Student: The target is the ferrous iron transporter FeoA-like domain-containing protein from a Gemmatimonadota bacterium.

Target sequence: MTFDFILRYVEMRPIQSANHDPTATEPHLVDITLREVVELVRIDLPADQMEPLLERGLLPGCQLCPVRQSPSGDPIVMVDGTLLAIRHEVARCLCVRRPGSNGA

Starting minibinder: MRRRRIRLYIEVFIESEDELDKIWEYVREFYDDDDPLSIVLIAQKPGKKARVYVDNDEKAKLIVKILKEAGYDVDLKTEPSLKIRRIKEA

Folding the sequences together gives this model.
């Protein structure tokens, strides 16, 4: 394990996720209980990684439901009648909100 | 020489959606370190098919071999990409 990996890991990722949200309570898909329906708010990924999600219908405003979790901890998500398995690293970058939270 | 306008996928014939967890565990490690979306599994509604989208031919061939050895009926396929990226940089 080299210092280059550790340094790159620290530098490349943290600004958006560590201090990005003053509420700090805004959940990401990995924080959502199975079978809970939520709305996708934004995707915290670089633009070139975001496009494959958009092509598969993961658009801000769509509804998501994590229905199962794979043995490795990856969510299987229902999106508009389609089941989608993605790595948990991606799910950590999907900012969501619960229905009715706009009233708070 | 990439086929940027073509999406490569492995079609897997399944008997139930319960098999998706097992299929995912076979394929989830074929991502690129800097692109965890270079491997994705999709299944449309309760049905007999799932699709594993991959980003290159070499991974696809390995996944086909692994899934066949695990007993799955699989086909390697392509489809046109429906989205045109702005590959012409600004």
């Amino acid at each position: 394990m080299t210092f280059d990996f550790i340094l790159r890991y620290v530098e490349m990722r943290p600004i958006q996720s560590a201090n990005h949200d003053p509420t700090a309570t805004e959940p990401h898909l990995v924080d959502i209980t199975l079978r809970e329906v939520v709305e996708l708010v934004r995707i915290d990924l670089p633009a070139d990684q975001m496009e494959p999600l958009l092509e598969r219908g993961l658009l801000p405003g769509c509804q998501l439901c994590p229905v199962r979790q794979s043995p490795s901890g990856d969510p299987i998500v229902m999106v508009d009648g389609t089941l989608l398995a993605i790595r948990h690293e991606v799910a950590r970058c999907l900012c969501v909100r619960r229905p009715g939270s706009n009233g708070a | 020489m990439r086929r940027r306008r073509i999406r490569l996928y492995i079609e897997v014939f399944i008997e139930s959606e319960d098999e998706l967890d097992k299929i995912w565990e076979y394929v989830r490690e074929f991502y690129d370190d800097d692109d965890p979306l270079s491997i994705v599994l999709i299944a449309q509604k309760p049905g007999k098919k799932a699709r594993v989208y991959v980003d290159n031919d070499e991974k696809a061939k390995l996944i086909v071999k692994i899934l066949k050895e695990a007993g799955y009926d699989v086909d390697l396929k392509t489809e046109p990409s429906l989205k045109i990226r702005r590959i012409k940089e600004a």

However reasonable they seem, all structures and binding effects here are computed, not measured.

What does the binder mutation Ala90→Gln do? The alanine ends the chain and makes no lasting contact with the target.

Tutor: It is predicted to boost binding, so this design becomes the template, the best so far and the basis for further mutations. Gln90 makes no lasting contact either. Binder Lys45 now rests against target Met78 and Leu83, but the link to the mutation is unclear.

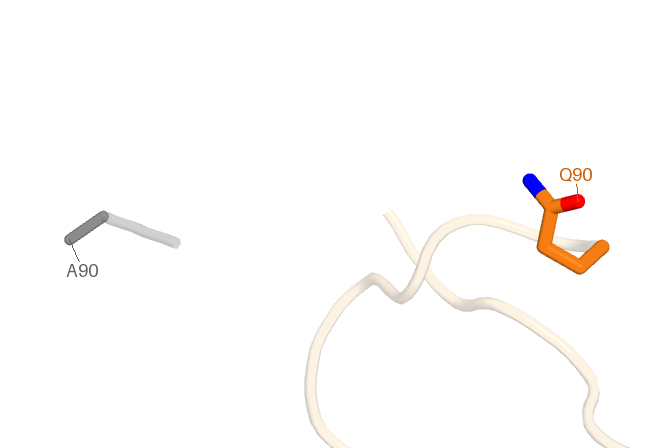
Ala90→Gln, with the old binder overlaid on the new pose and no target residue near enough to draw; close-ups show old side chains gray, new ones orange and target residues blue. In every panel, a dashed line is a polar contact in that particular model; the text goes by what most predictions agree on, which may be fewer bonds.

Student: What about Leu20→Gln? In helix 1, the leucine lies against target Leu83.

Tutor: That is a large predicted loss. Gln20 only grazes target Arg68, while binder Glu17 leaves target Leu83 and binder Asp18 loses its salt bridge to target Arg68. A polar amide is probably a poor cover for this hydrophobic patch.

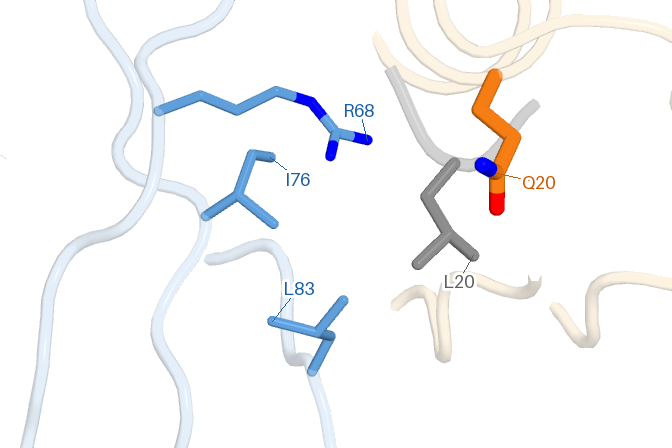
Leu20→Gln with target Arg68, Ile76 and Leu83.

Student: And Pro36→Val/Ser38→Ile/Lys88→Leu? Of these loop residues, only the proline has steady partners, target Arg87, Glu89 and Val90.

Tutor: The combination is predicted to be neutral, and the template stays. The binder shifts, putting Val36 against target Gln49 and Ile38 against target Pro52 and Leu53, with Leu88 free. Binder Leu37 loses target Leu53, so the new packing may simply replace the old.

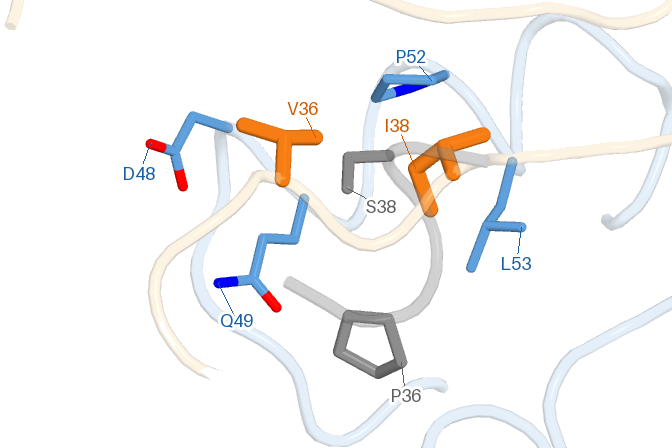
Pro36→Val/Ser38→Ile with target Asp48, Gln49, Pro52 and Leu53, the old binder overlaid on the new pose.

Student: How does Glu17→Leu/Asp21→Met/Ala43→Leu fare? In helix 1, Glu17 touches target Leu83 and Asp21 forms a salt bridge with target Arg68. Ala43, in strand 2, shares a backbone hydrogen bond with target Leu83.

Tutor: It is inferior by the score. Leu17 hardly reaches target Leu83, Met21 lies against target Arg68 and Ile76 without a charge to offer, and Leu43 has no stable contact. Losing the backbone pairing could be the cost, though no mutation is isolated.

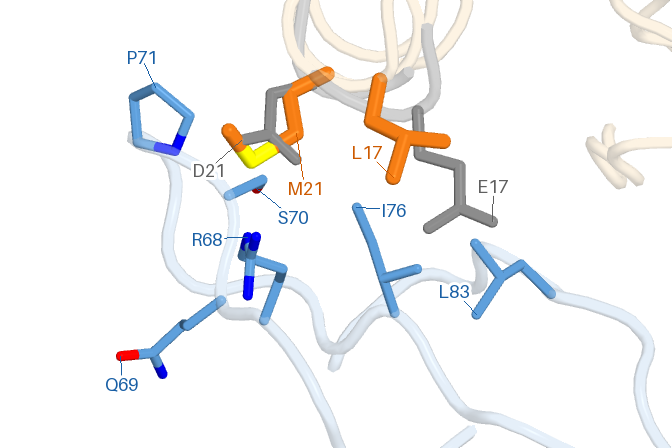
Glu17→Leu/Asp21→Met with target Arg68, Ser70, Ile76 and Leu83.

Student: Take Glu17→Asp/Leu20→Phe/Asp21→Gln, all in helix 1. The first two residues contact target Leu83, and the third pairs with target Arg68.

Tutor: Predicted binding is essentially unchanged, so these are not kept. Phe20 spreads over target Ile76, Leu83, Leu84 and Ala85, and Gln21 hydrogen-bonds to target Arg68, but Asp17 makes little contact. The patch seems to accept a larger hydrophobic group, perhaps offsetting losses elsewhere.

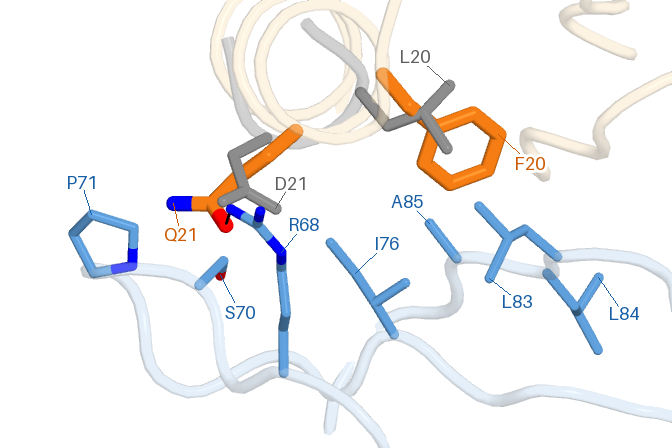
Leu20→Phe/Asp21→Gln with target Arg68, Ile76, Leu83, Leu84 and Ala85.

Student: Binder Tyr31 sits in a loop, leaning on target Arg87. What happens with Tyr31→Gln?

Tutor: The predicted effect is negative. Gln31 still touches target Arg87 and adds a hydrogen bond to it, but binder Trp24 loses target Ile86. The added bond apparently does not make up for the altered packing.

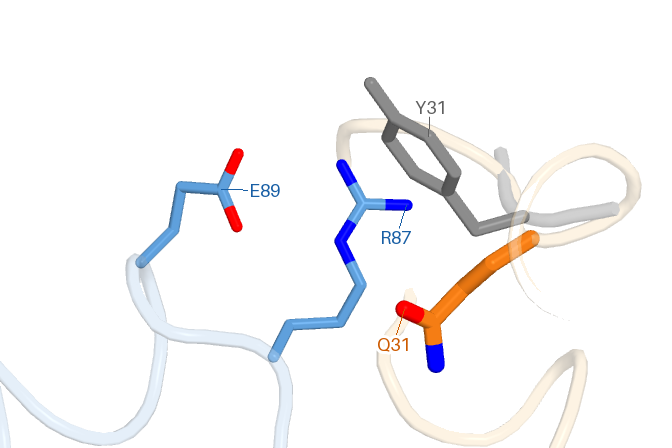
Tyr31→Gln with target Arg87 and Glu89.

Student: And Glu29→Asp, in helix 1, where the glutamate just brushes target Arg87?

Tutor: It is predicted to be neutral and is not carried forward. Asp29 does form a salt bridge with target Arg87. Surface charges are already well solvated by water, which may be why pairing them adds so little.

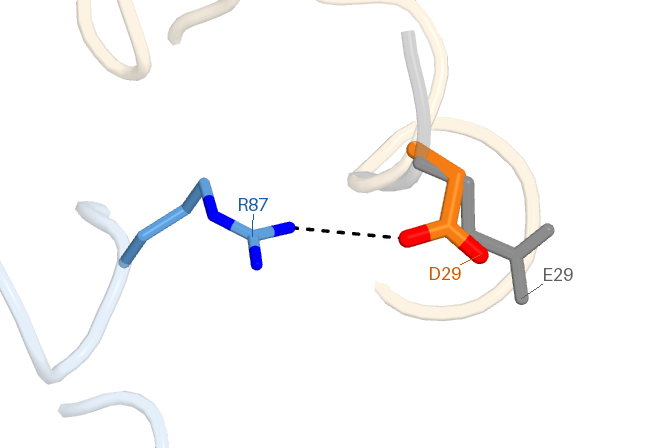
Glu29→Asp with target Arg87.

Student: What of Arg7→Trp/Arg28→Asn/Gln44→Leu? Arg7, in strand 1, pairs with target Glu55. Arg28, in helix 1, pairs with target Asp74 and contacts target Ser72 and Arg87. Loop residue Gln44 skims target Gly81 and Thr82.

Tutor: This is predicted to diminish binding sharply. In a shifted pose, Trp7 meets target Pro52 and Glu55, Asn28 hydrogen-bonds to target Arg87, and Leu44 stays marginal. Both salt bridges are gone, a plausible cause, although the mutations cannot be judged separately.

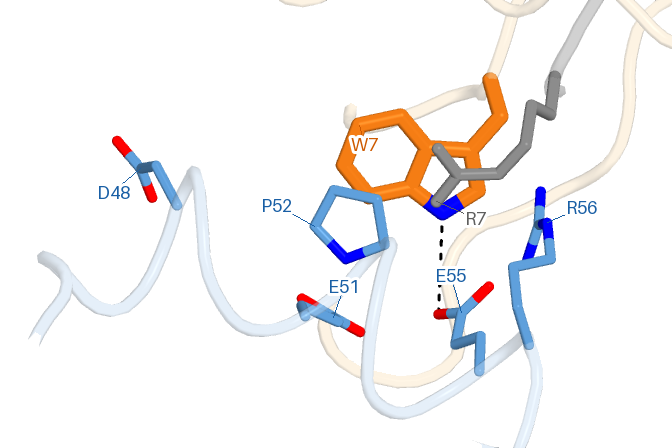
Arg7→Trp with target Asp48, Glu51, Pro52, Glu55 and Arg56.

Student: Returning to the binder tyrosine against target Arg87, what does Tyr31→Trp give?

Tutor: A predicted loss. Trp31 reaches target Arg87, Glu89 and Val90, but binder Leu37 gives up target Val90 and binder Lys45 gives up target Leu83. The bigger ring may compete with neighboring packing.

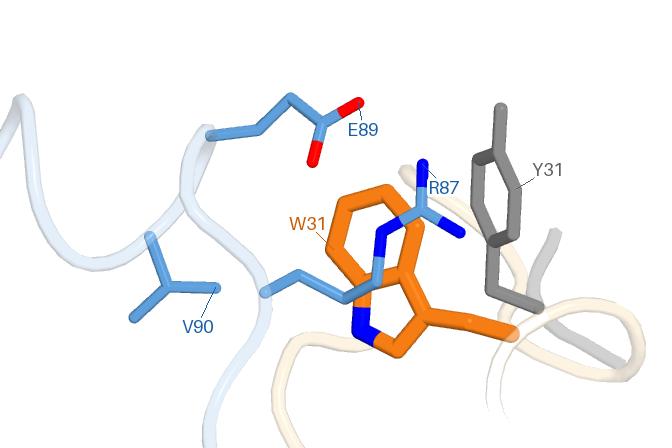
Tyr31→Trp with target Arg87, Glu89 and Val90.

Student: Binder Arg7 pairs with target Glu55 but also lies near the positive target Arg56. How does the charge reversal Arg7→Glu do?

Tutor: It is predicted to be deleterious. Glu7 pairs with target Arg56 and now faces a like charge in target Glu55. The pose moves, and contacts with target Ile86 and Val90 are lost. The original pairing probably holds the binder in a better position.

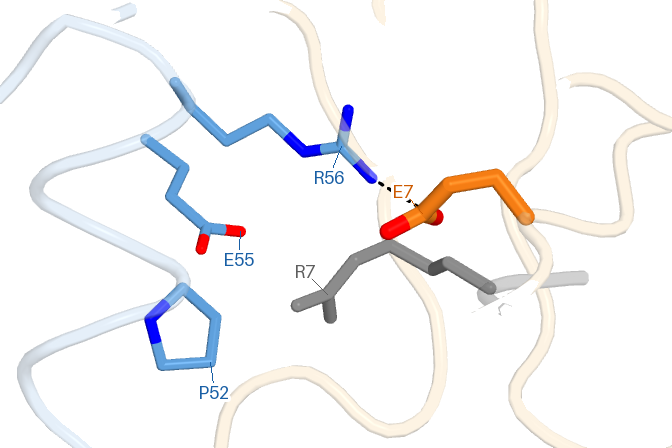
Arg7→Glu with target Pro52, Glu55 and Arg56.

Student: Consider Glu17→Gln/Glu25→Phe/Tyr31→His. Glu17 touches target Leu83, Tyr31 touches target Arg87, and Glu25, in helix 1, hydrogen-bonds to target Ser70 and Ser72.

Tutor: The design is far inferior by the score. No reliable binding arrangement emerges, so there are no new contacts to interpret. Phenylalanine cannot make glutamate's bonds to the serines, but blaming it is conjecture.

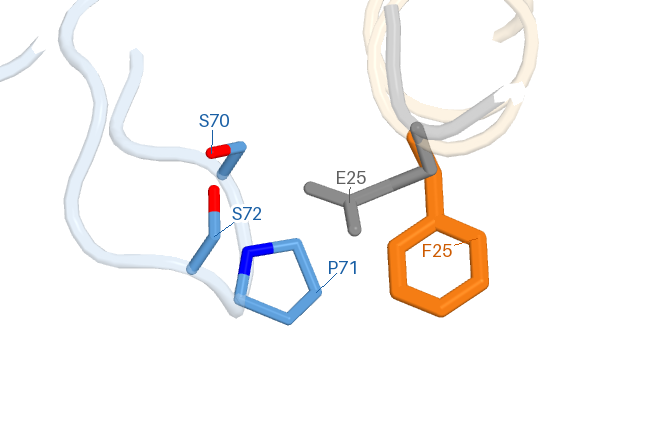
Glu25→Phe with target Ser70, Pro71 and Ser72.

Student: What about Tyr31→Gln/Ser38→Ile/Lys83→Asn, all in loops? Tyr31 rests on target Arg87, Ser38 has no regular partner, and Lys83 grazes target Glu51.

Tutor: The predicted effect is positive, and all three join Gln90 in the template. Gln31 contacts target Arg87, including through a backbone hydrogen bond, Ile38 settles against target Gln49 and Leu53, and Asn83 is free. Binder Asp33 also gains a salt bridge to target Arg87. Tyr31→Gln alone is unfavorable and Ser38→Ile appears in a neutral design, so the benefit may depend on the combination.

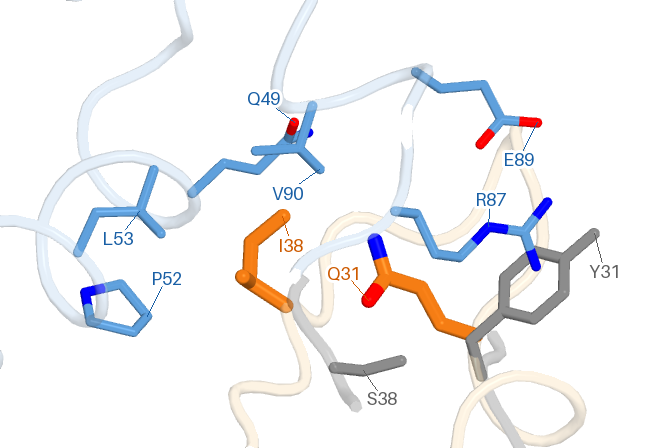
Tyr31→Gln/Ser38→Ile with target Gln49, Pro52, Leu53, Arg87, Glu89 and Val90.

Student: How does Glu17→Lys/Pro36→Leu/Leu41→Ile compare? Glu17 now contacts target Arg68 and Leu83, and Pro36 meets target Gln49. Leu41, in strand 2, pairs backbones with target Ala85.

Tutor: It is predicted to be strongly deleterious, and the binder cannot be placed with confidence. Lys17 might repel target Arg68, or removing the proline might loosen the loop, but there are no contacts to confirm either idea.

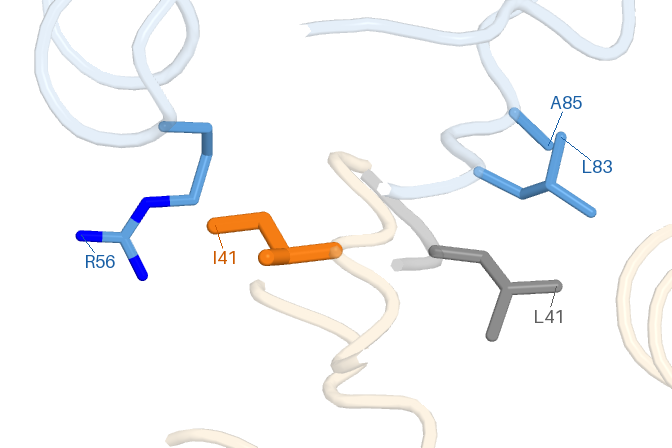
Leu41→Ile with target Arg56, Leu83 and Ala85, the variant overlaid on the template's pose.

Student: And Arg7→Gln/Asp21→Ser/Ile87→Phe? Arg7 forms salt bridges with target Glu51 and Glu55, Asp21 with target Arg68, and Ile87 in the binder's tail touches target Leu7.

Tutor: Together they are predicted to diminish binding. Gln7 hydrogen-bonds to target Glu55 and Arg56, while Ser21 and Phe87 scarcely reach the target. Lost charge pairs and looser tail packing could both contribute.

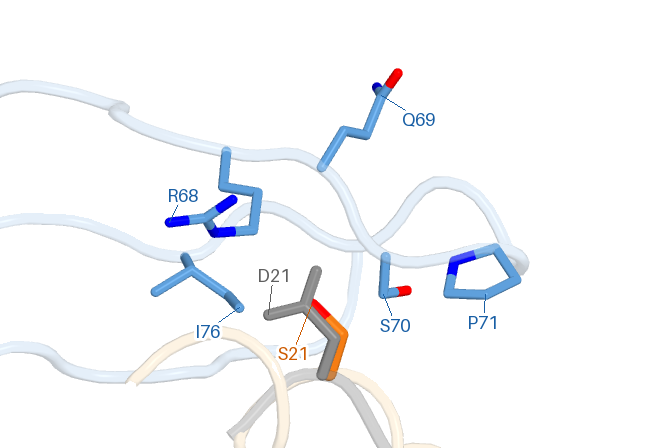
Asp21→Ser with target Arg68, Gln69, Ser70, Pro71 and Ile76.

Student: What does Lys88→Leu do by itself? This tail lysine has no persistent target contact.

Tutor: It is about level by the score, leaving the template as it is. Leu88 finds no partner either, so its chemistry probably matters little to the interface.

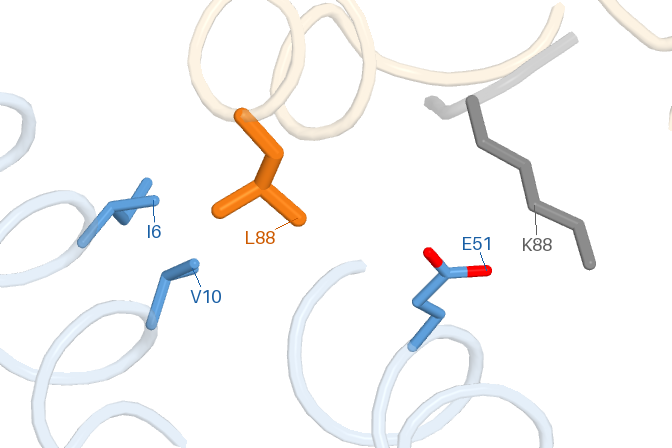
Lys88→Leu with target Ile6, Val10 and Glu51, the old binder overlaid on the new pose.

Student: How about Glu17→Ile/Glu25→Met/Ser81→Gly? Glu17 contacts target Arg68 and Leu83, Glu25 bonds to target Ser70 and Ser72, and loop residue Ser81 brushes target Glu55.

Tutor: The predicted effect is strongly negative. The binder shifts, with Ile17 on target Leu83, Met25 on target Ser72 and Gly81 still peripheral. Neither glutamate's hydrogen bonds survive, suggesting that nonpolar contact is a poor substitute along this polar stretch.

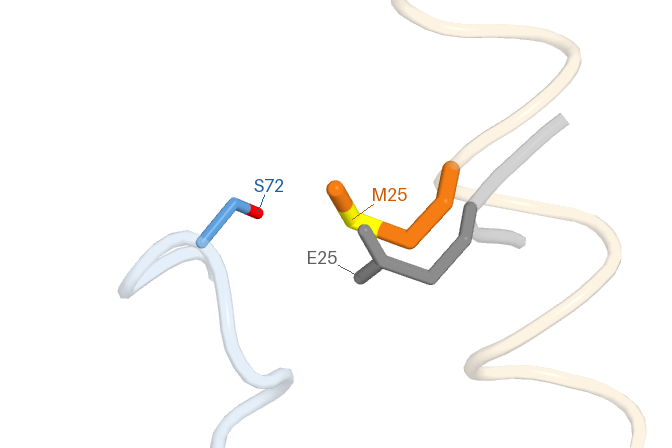
Glu25→Met with target Ser72, the old binder overlaid on the new pose.

Student: What comes of Val40→Gln/Ile42→Val/Leu82→Lys? In strand 2, Val40 touches target Arg56 and Leu84, and Ile42 touches target Thr82. Loop residue Leu82 lies against target Phe3.

Tutor: A predicted gain, and all three enter the template. Gln40 keeps the valine's partners and adds target Leu53, Val42 makes only light contact, and Lys82 hydrogen-bonds to the backbone of target Glu55. Binder Ile38 also reaches target Val90. Longer side chains at binder positions 40 and 82 may engage the target helix better, though neither can be credited alone.

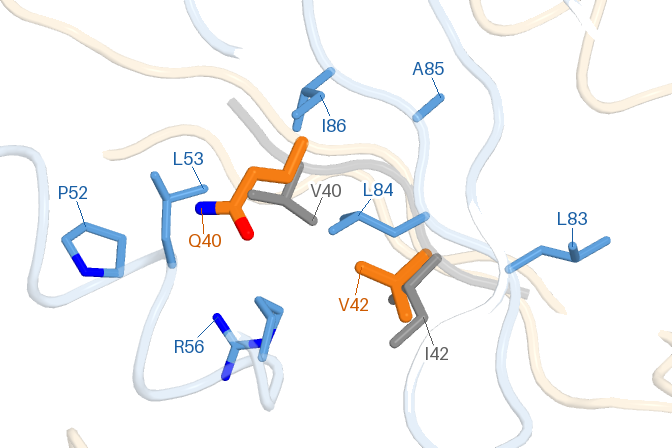
Val40→Gln/Ile42→Val with target Leu53, Arg56, Leu83 and Leu84.

Student: Which design is best overall?

Tutor: The one carrying Tyr31→Gln/Ser38→Ile/Val40→Gln/Ile42→Val/Leu82→Lys/Lys83→Asn/Ala90→Gln. It is far superior to the start by the score, and its interface is predicted with confidence.

Final sequence: MRRRRIRLYIEVFIESEDELDKIWEYVREFQDDDDPLIIQLVAQKPGKKARVYVDNDEKAKLIVKILKEAGYDVDLKTEPSKNIRRIKEQ

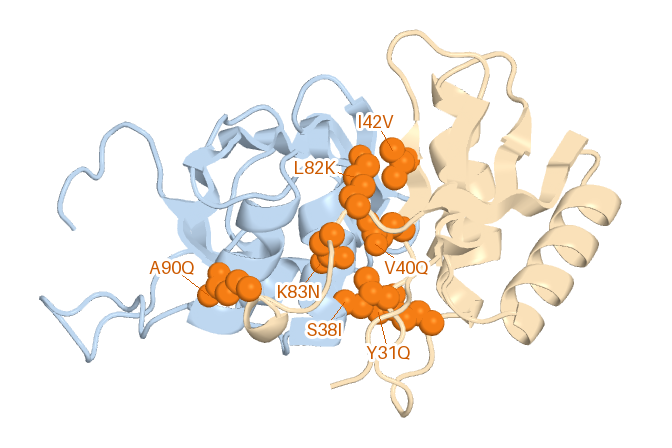
The final complex, target pale blue and binder pale orange, with side chains that differ from the start as orange spheres.

Student: So what does this target want from a binder?

Tutor: The predictions favor a strand whose residues 41 and 43 pair backbones with target Ala85 and Leu83, alongside a helix with hydrophobic leucine, or perhaps phenylalanine, at 20. On that helix they favor Asp21 facing target Arg68, Glu25 facing target Ser70 and Ser72, and Arg28 facing target Asp74, though that evidence comes from combined mutations. Binder Trp24 lies across target Asp74 and Ala85 through Arg87, but is never varied.

Around this core, they favor Arg7 opposite target Glu55, Ile38 and Gln40 against target Leu53, and Lys82 reaching the target backbone. Binder Gln31 is favored only in combination.

They argue against a polar residue at binder position 20, a negative charge at 7, tryptophan at 31 and, less certainly, nonpolar residues at 25. An added hydrogen bond or salt bridge need not improve predicted binding, especially when existing packing is lost with it.